# Side-chain changes in an antibody Fv against a DUF2089 family protein

The target is a DUF2089 family protein from the Terrabacteria group: MNMKNVPEWVLALETEDMEFIKNFVLKSGSLKEIATLYGVSYPTVRLKLDRLIEKIKINDAADNEEFIKFIKKLSIEDRISVEDAKLIIEKYKQEKDEE

The starting Fv, numbered sequentially along each chain: VH: QVHLEESGGGLVKPGGSLRLSCVASGFNIRNYEISWIRQAPGKGLEWLSYIIIKLNFSSNADSMKGRFTISRDNARSSLYLQVHSLRVEDTAVYYCARKSVLNDKGPIAFHHWGQGTLVTVSS VL: QSALTQPPSASGTPGQRVTISCSGSSSNVGIDGVHWYQQLPGTAPKLLIYSNNKRPSGVPDRFSGSRSGTSASLAISGLRSEDEADYYCAADLEGTPLAVFGTGTKVTVL

Here is the predicted structure of the unmutated complex.
């Protein structure tokens, strides 16, 4: 079941990401209750959620460009800045469009 | 008894790589925020990165992005800091430290530190 | 990574009170949870004060902390030779999980 009809964005998630999504739903989206559940600060939960949302968007996008996915992954993994990732992607798209 | 022990330091040439280890005992590393912090000789403390295993969440200081990779081995109660493209300014004692809950709020202060491991980057 | 500002040194004679300042800015909101660490020569840092003015178990009450606006202060009453060490303030930046340390103060017992 899960292999045939599982969206790509689901397959990209780690076990801990899936657990976070489950808890988010069970707590009706209350980040305060999530912070209490995990024993971490509210800003930490906010950043986790924001990165998880971007990870989902990247892997749910109709445009499956391997290079763009790689650059966005580096940004999510905190290896390059968001600003640099945007610049690299914009330059890549510009060069493709000039064809 | 909570204990953290760093290892993997040594002498490395500029451009080289090292993997530092932090071994935890007396607690479950999955449940705590663990950070890497360094101190250059005669200098102050510099926060480098942290990880919260049960959230699958980690973050690096902006100055360290692209050169530091943090990972874990839960079976060995260990964290690793892989440092690439080493520079002379990376010479420091590297600590792992655990934030602890010391009041009704979440983890707020580094209450437990390892002894540190020395990395020397020299040509 | 910005740092909280501390004086580079402070000194006193045994029995005196020594204070150490820690200055942040409005963009550096560590004031809500300023912590202090003591680092004796050749050792790892030790948590001395957390959340502005609280002492963890085992820290003598002659160590105290306070905060006013964007500044914090550590006081050492009844100074002893064993208090000769480096002292660092630290904060967790509000709105982020990032930590920042102060520039450090060397306390000398004369």
């Amino acid at each position: 079941m899960n292999m045939k009809n599982v969206p790509e964005w689901v397959l990209a998630l780690e076990t801990e990401d899936m657990e976070f999504i489950k808890n988010f739903v069970l707590k009706s989206g209350s980040l305060k209750e999530i912070a209490t559940l995990y024993g971490v600060s509210y800003p930490t939960v906010r950043l986790k959620l924001d990165r998880l949302i971007e990870k989902i968007k990247i892997n749910d996008a109709a445009d499956n460009e391997e290079f763009i996915k790689f650059i966005k992954k580096l940004s999510i993994e905190d290896r390059i800045s968001v600003e640099d990732a945007k610049l690299i992607i914009e330059k890549y798209k510009q060069e493709k469009d000039e064809e | 008894q909570v204990h953290l022990e760093e290892s993997g330091g040594g002498l490395v040439k500029p451009g080289g790589s090292l993997r530092l280890s932090c071994v935890a005992s007396g607690f479950n590393i999955r449940n705590y925020e663990i950070s890497w912090i360094r101190q250059a000789p005669g200098k102050g403390l510099e926060w480098l990165s942290y990880i919260i295993i049960k959230l699958n969440f980690s973050s690096n200081a902006d100055s360290m992005k692209g050169r530091f990779t943090i990972s874990r081995d839960n079976a060995r109660s260990s964290l690793y800091l892989q440092v690439h493209s080493l520079r002379v300014e990376d010479t420091a004692v590297y600590y792992c430290a655990r934030k602890s809950v010391l009041n009704d709020k979440g983890p707020i202060a580094f209450h437990h530190w390892g002894q540190g491991t020395l990395v020397t980057v020299s040509s | 990574q910005s740092a909280l500002t501390q004086p580079p040194s402070a000194s006193g004679t045994p029995g005196q009170r020594v204070t150490i300042s820690c200055s942040g800015s409005s963009s550096n909101v560590g004031i809500d949870g300023v912590h202090w660490y003591q680092q004796l020569p050749g050792t790892a840092p030790k948590l001395l004060i957390y959340s502005n003015n609280k002492r963890p178990s085992g820290v003598p009450d002659r160590f105290s902390g306070s905060r006013s606006g964007t500044s914090a202060s550590l006081a050492i009453s009844g100074l002893r030779s064993e208090d000769e060490a480096d002292y660092y303030c630290a904060a967790d930046l509000e709105g982020t999980p990032l930590a920042v340390f102060g520039t450090g103060t060397k306390v000398t017992v004369l």

All structures and binding effects here are computed, not measured.

## The heavy-chain loops and their light-chain neighbors

The first variant combines VH S59M and P107E. Ser59 hydrogen-bonds to target Arg51 and Asp78, while Pro107 rests against target Gly39 and Val40. Predicted affinity rises above that of the starting design, so this becomes the parent. Met59 only grazes target Leu47 and Arg51, and Glu107 finds no lasting partner. The contacts don't explain the gain.

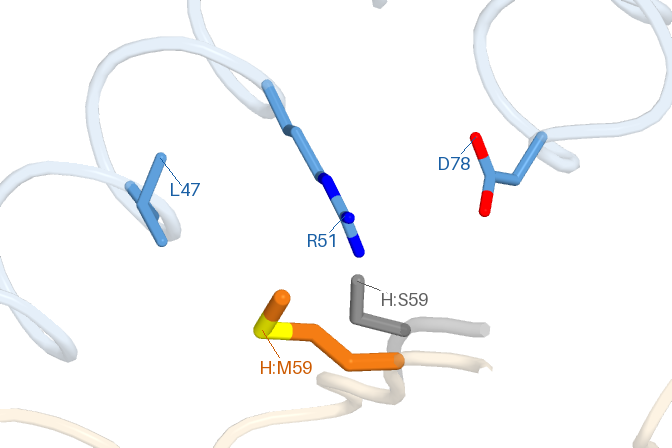
VH S59M near target Leu47, Arg51 and Asp78, with the old side chain gray, the new one orange and target residues blue. In every panel, a dashed line is a polar contact in that particular model; only those that persist from model to model count as bonds in the text.

Next come VH R30F, F57V, S58D and L102F. Arg30 forms a salt bridge with target Glu16, and Phe57 lies against target Thr44, Leu47, Lys48 and Arg51. The Ser58 backbone bonds to that arginine, and Leu102 brushes target Gly39. With these changes, predicted binding is greatly weakened. No reliable bound structure emerges. Losing a charge pair and shrinking a well-packed aromatic could both hurt, but they can't be separated here.

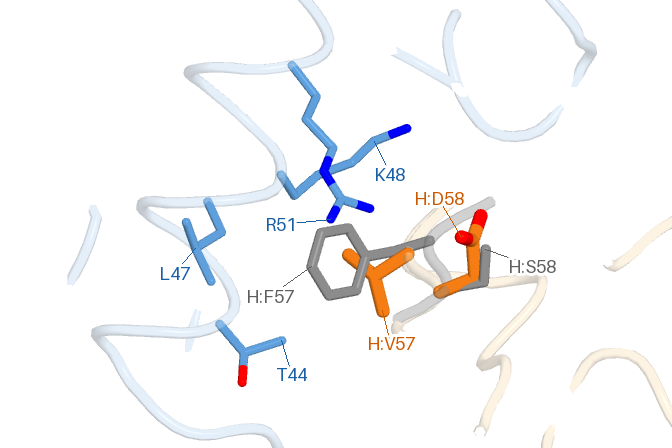
VH F57V and S58D, overlaid on the parent's pose, with target Thr44, Leu47, Lys48 and Arg51.

VH L102S is paired with VL T96S. Leu102 just reaches target Gly39, and Thr96 has no consistent contact. As far as predicted binding goes, the pair is about neutral, and the parent stays. Ser102 makes no stable contact, Ser96 skims target Pro43, and VH Lys54 loses its hydrogen bond to the target Tyr38 backbone. Both changed positions look peripheral.

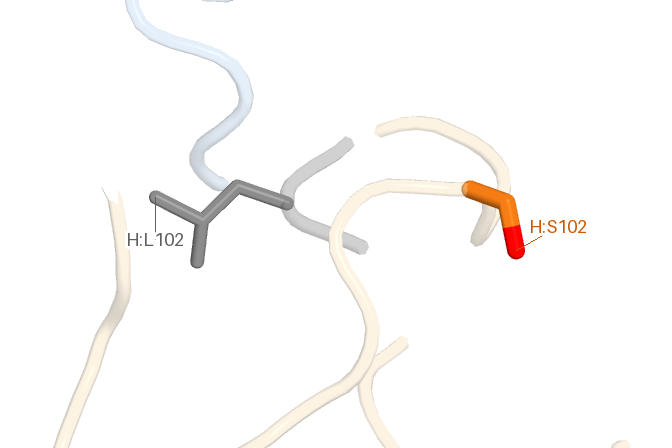
VH L102S, with the parent overlaid on the new pose and no target residue close enough to draw.

The following variant carries VH K54A, V101Q and E107D with VL D32Y. Lys54 packs against target Tyr38 and bonds to its backbone, while the other three have no regular partner. Basically, the set pushes predicted binding upward, and it is carried forward. Ala54 still meets Tyr38, Gln101 grazes target Gly39, and Asp107 and Tyr32 make no persistent contact. Elsewhere, VH Glu33 now meets target Val40, and VH Tyr50 packs and hydrogen-bonds with target Thr44. The Fv may be seating better, though no single change can take the credit.

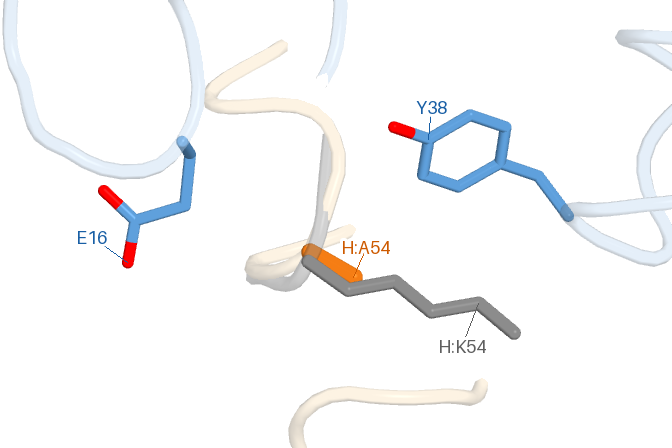
VH K54A beside target Glu16 and Tyr38.

VH F57L comes with VH I108D. Phe57 covers target Thr44, Leu47, Lys48 and Arg51, and Ile108 lightly touches target Ser41. Together they leave predicted binding about as is, and neither is kept. Leu57 holds that patch except for Thr44, Asp108 loses touch, and the new VH Glu33 and Tyr50 contacts disappear. Leucine probably offers enough hydrophobic surface to stand in for the ring.

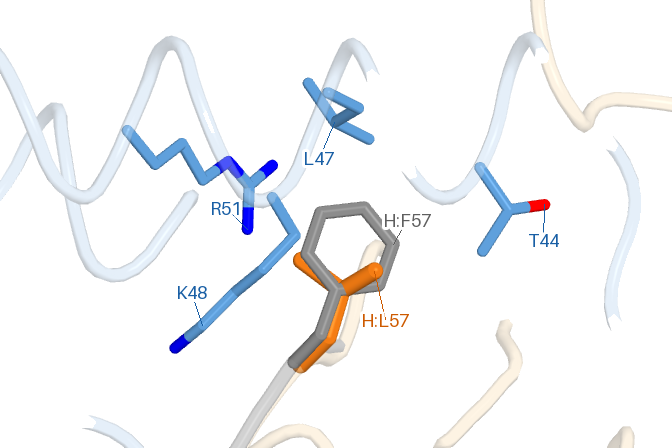
VH F57L against target Thr44, Leu47, Lys48 and Arg51.

Two reversions, VH M59S and Q101V, are combined with VL E94Q and G95E. Met59 now packs against target Leu47, Gln101 and Gly95 brush target Gly39 and Pro43 respectively, and Glu94 has no steady partner. Predicted affinity falls far below the parent's. Ser59 only skims target Arg51, Val101 rests on Gly39, Gln94 grazes Pro43, and Glu95 makes no lasting contact. VH Glu33 lets go of target Val40, and VH Asn56 of target Glu14 and Asp17. Lost methionine packing may contribute, as may restricting the light-chain loop by removing a glycine.

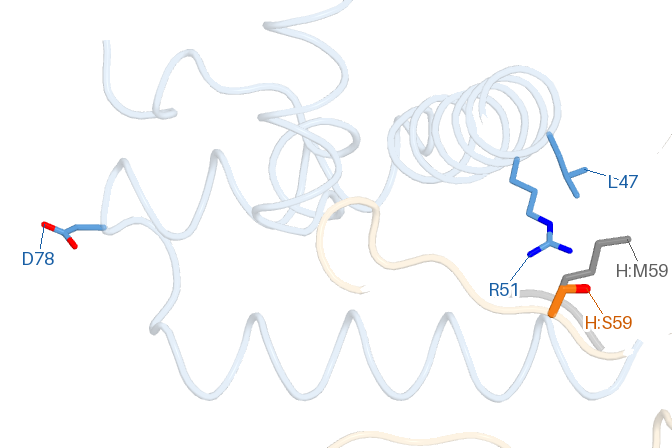
VH M59S near target Leu47, Arg51 and Asp78.

## The tip of CDR-H2

VH L55F and N56S are tried together. Leu55 nestles among target Phe20, Tyr38 and Val40. Asn56 lies against target Glu14 and Glu16 and hydrogen-bonds to target Asp17, and both VH residues bond through their backbones to target Lys48. When the pair is introduced, modelled binding weakens sharply, with no dependable pose. A rigid ring may not fit where leucine sits, although the Asn56 contacts are also at stake.

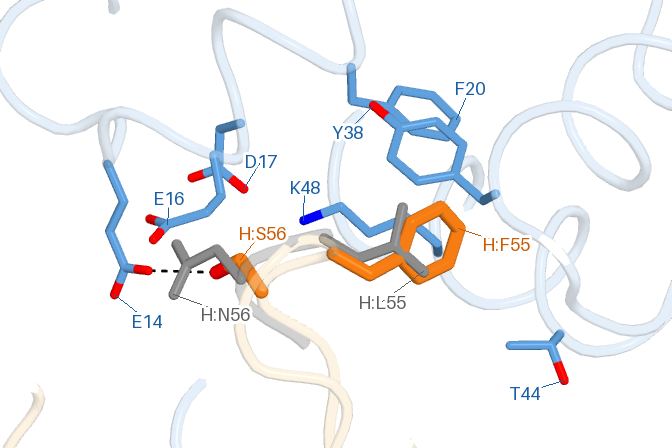
VH L55F and N56S among target Glu14, Glu16, Asp17, Phe20, Tyr38 and Lys48.

The same positions then receive VH L55Q and N56T, again replacing the leucine in the hydrophobic patch and the asparagine by the target's acidic stretch. For predicted binding, this is strongly detrimental, and the complex is again uncertain. Glutamine is close to leucine in size, but its polar amide would be a poor partner for target Phe20 and Val40. Threonine's share is unknown.

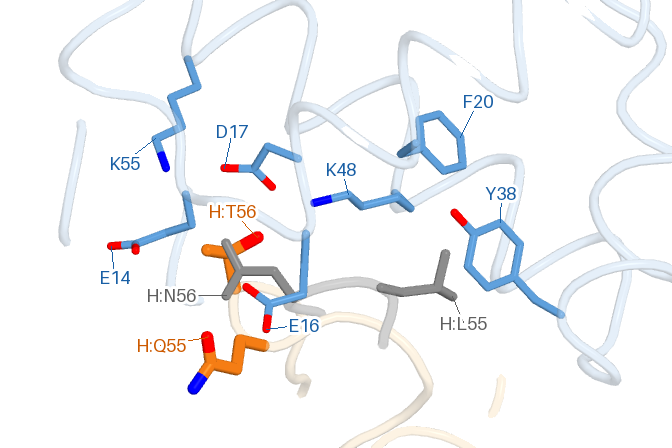
VH L55Q and N56T, overlaid on the parent's pose, with target Glu16, Asp17, Phe20, Tyr38 and Lys48.

VH L55Y is combined with VL T96Y. Leu55 has the same hydrophobic neighbors, and Thr96 now just reaches target Pro43. The combination pushes predicted binding far downward, leaving no trustworthy pose. Asn56 is intact this time, which strengthens the suspicion that position 55 can't accommodate an aromatic, though the bulkier VL residue could also interfere.

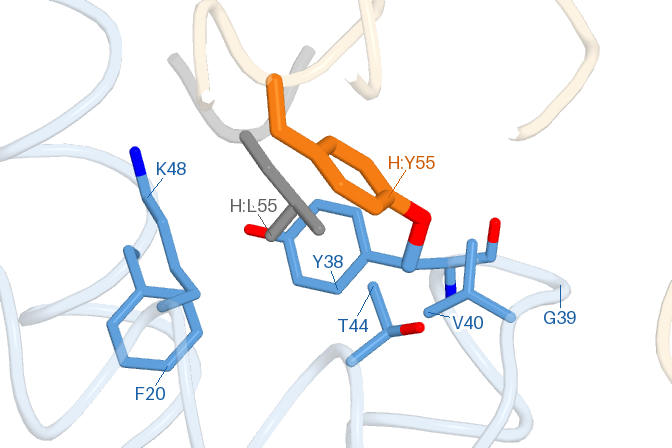
VH L55Y beside target Phe20, Tyr38, Val40 and Lys48.

VH L55A and Q101F alter the leucine against target Phe20, Tyr38 and Val40 and the glutamine skimming target Gly39. They greatly weaken predicted binding, and the Fv has no well-defined placement. Alanine would probably leave the patch underfilled. Leu55 is never changed alone, but larger, smaller and more polar replacements all accompany steep predicted losses, suggesting that both shape and hydrophobicity matter.

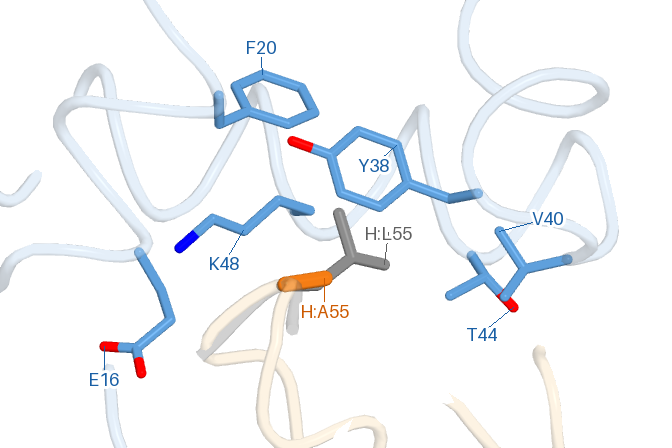
VH L55A, overlaid on the parent's pose, with target Phe20, Tyr38, Val40 and Lys48.

## Around target residues 35 to 51

VH E33W and F57W replace a glutamate resting on target Val40 and the phenylalanine spanning target Thr44, Leu47, Lys48 and Arg51. Predicted affinity stands far below the parent's, with no credible bound arrangement. Either indole might crowd the interface. Position 57 may want a medium-sized hydrophobe, since leucine is tolerated while valine and tryptophan appear only in poorly faring variants.

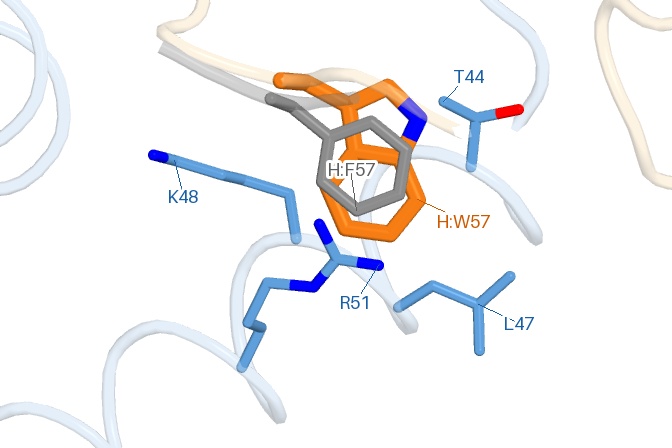
VH F57W with target Thr44, Leu47, Lys48 and Arg51.

Next are VH Y50H and A54H. Tyr50 packs and hydrogen-bonds with target Thr44, and Ala54 sits against target Tyr38. With both histidines in place, predicted binding is weakened. His54 still meets Tyr38, but His50 has no stable contact. The likelier cause is that histidine is too short to reach Thr44 as tyrosine does.

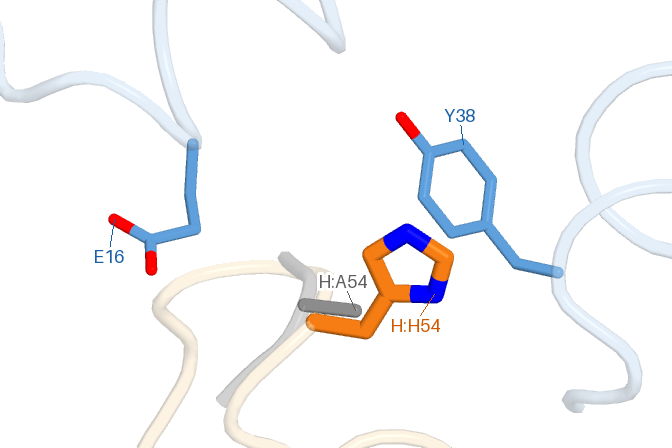
VH A54H beside target Glu16 and Tyr38.

VH I52V and VL P97A each trim a side chain. Ile52 now only brushes target Tyr38 and Val40, while Pro97 lies against target Thr44 and Leu47. For predicted binding, the pair is beneficial, making this the new parent. Val52 settles onto Val40, Ala97 and VL Tyr32 pack against target Pro43, and VH Glu33 gains a hydrogen bond to Thr44. Meanwhile, VH Leu55 releases Val40, and VH Asn56 releases target Glu14 and Asp17. The smaller side chains may allow a slight shift toward Pro43 and Thr44.

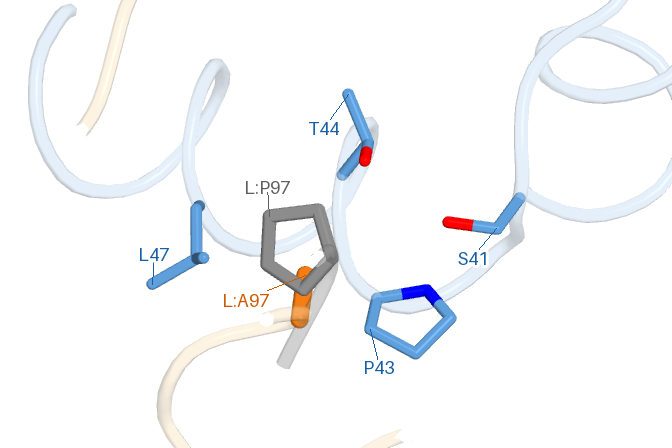
VL P97A near target Ser41, Pro43, Thr44 and Leu47.

VH N56G is tried with VL G95Y. Asn56 rests against target Glu16, and Gly95 grazes target Leu47. Predicted binding goes essentially nowhere, so the parent stays. Gly56 skims target Glu16 and Lys48, Tyr95 skims target Arg46 and Leu47, and VH Glu33 loses its bond to target Thr44. The Asn56 side chain seems dispensable in this parent, which points further toward Leu55 in the earlier paired changes.

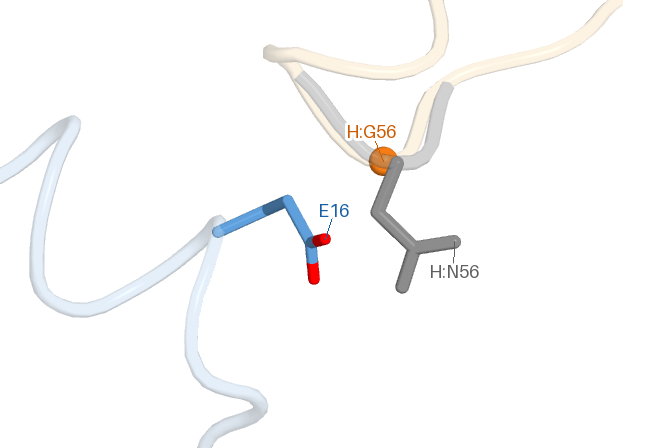
VH N56G near target Glu16, with the parent overlaid on the new pose.

VH E33P and Y50Q replace residues that both hydrogen-bond to target Thr44, with Tyr50 also packing against it. These changes weaken predicted binding severely. Pro33 only brushes target Gly39 and Val40, and Gln50 has no lasting partner. VH Ile108 comes off target Ser41, and VL Tyr32 and Ala97 come off target Pro43. The Thr44 bonds probably help hold this whole region in register, though proline may also distort its own loop.

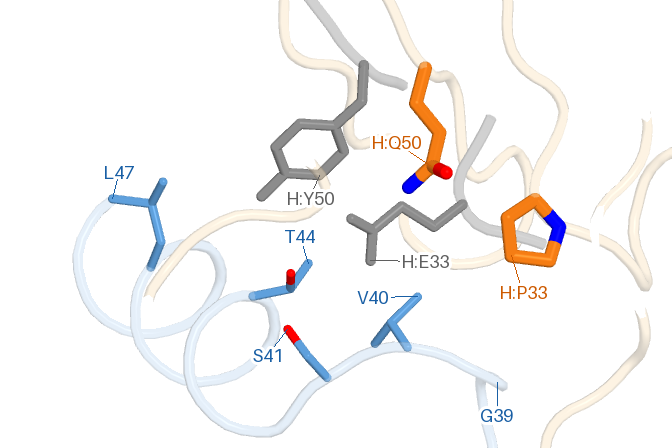
VH E33P and Y50Q with target Gly39, Val40, Ser41, Thr44 and Leu47.

VH S58I is combined with VH Q101Y. Ser58 bonds through its backbone to target Arg51, and Gln101 now packs against target Gly39. Predicted affinity stands above the parent's, and both changes are kept. Ile58 preserves the backbone bond. Tyr101 lies over target Thr36 and Gly39 and hydrogen-bonds to the backbone of target Ala35 and Val40. VH Asn31 now packs against target Tyr38, while VH Tyr32 bonds backbone to backbone with it and rests on Gly39. Tyr101 plausibly contributes, since glycine leaves room for a ring and the nearby backbone offers polar partners, but it isn't tested alone.

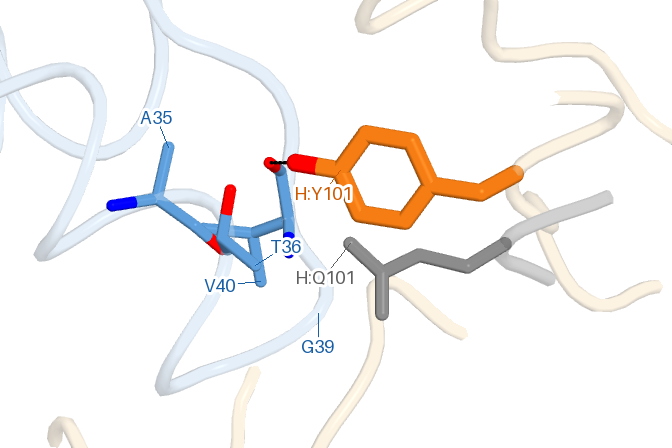
VH Q101Y with target Ala35, Thr36, Gly39 and Val40.

## The whole interface

That variant is the best overall, with a confidently modelled interface and predicted binding far above the starting design's. It carries VH I52V, K54A, S58I, S59M, V101Y and P107D, plus VL D32Y and P97A.

The final sequence: VH: QVHLEESGGGLVKPGGSLRLSCVASGFNIRNYEISWIRQAPGKGLEWLSYIVIALNFIMNADSMKGRFTISRDNARSSLYLQVHSLRVEDTAVYYCARKSYLNDKGDIAFHHWGQGTLVTVSS VL: QSALTQPPSASGTPGQRVTISCSGSSSNVGIYGVHWYQQLPGTAPKLLIYSNNKRPSGVPDRFSGSRSGTSASLAISGLRSEDEADYYCAADLEGTALAVFGTGTKVTVL

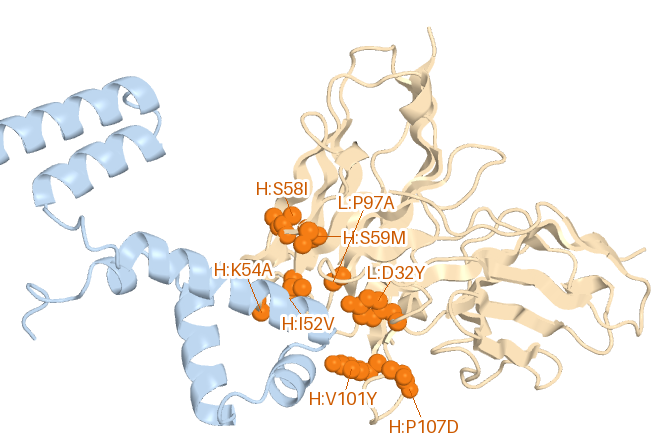
The final complex, with the target pale blue, the Fv pale orange and side chains that differ from the start as orange spheres.

The predictions favor a hydrophobic anchor in CDR-H2: leucine at VH 55 against target Phe20 and Tyr38, and phenylalanine or leucine at VH 57 across target Leu47, Lys48 and Arg51. Backbone bonds from VH 55 and 58 to that lysine and arginine support it. Target Ser41 and Thr44 want hydrogen-bonding partners, supplied by VH Glu33 for both and VH Tyr50 for the threonine. Tyrosine at VH 101 suits the stretch from target Ala35 to Val40. Compact side chains at VH 52, VH 54 and VL 97 fit against target Val40, Tyr38 and Pro43 respectively, with VL Tyr32 also covering the proline.

The predictions argue against replacing VH Leu55, using valine or tryptophan at VH 57, or giving up VH Glu33 and Tyr50, while VH 56 and 102 look more forgiving. Every variant combines changes, so each of these preferences is an inference.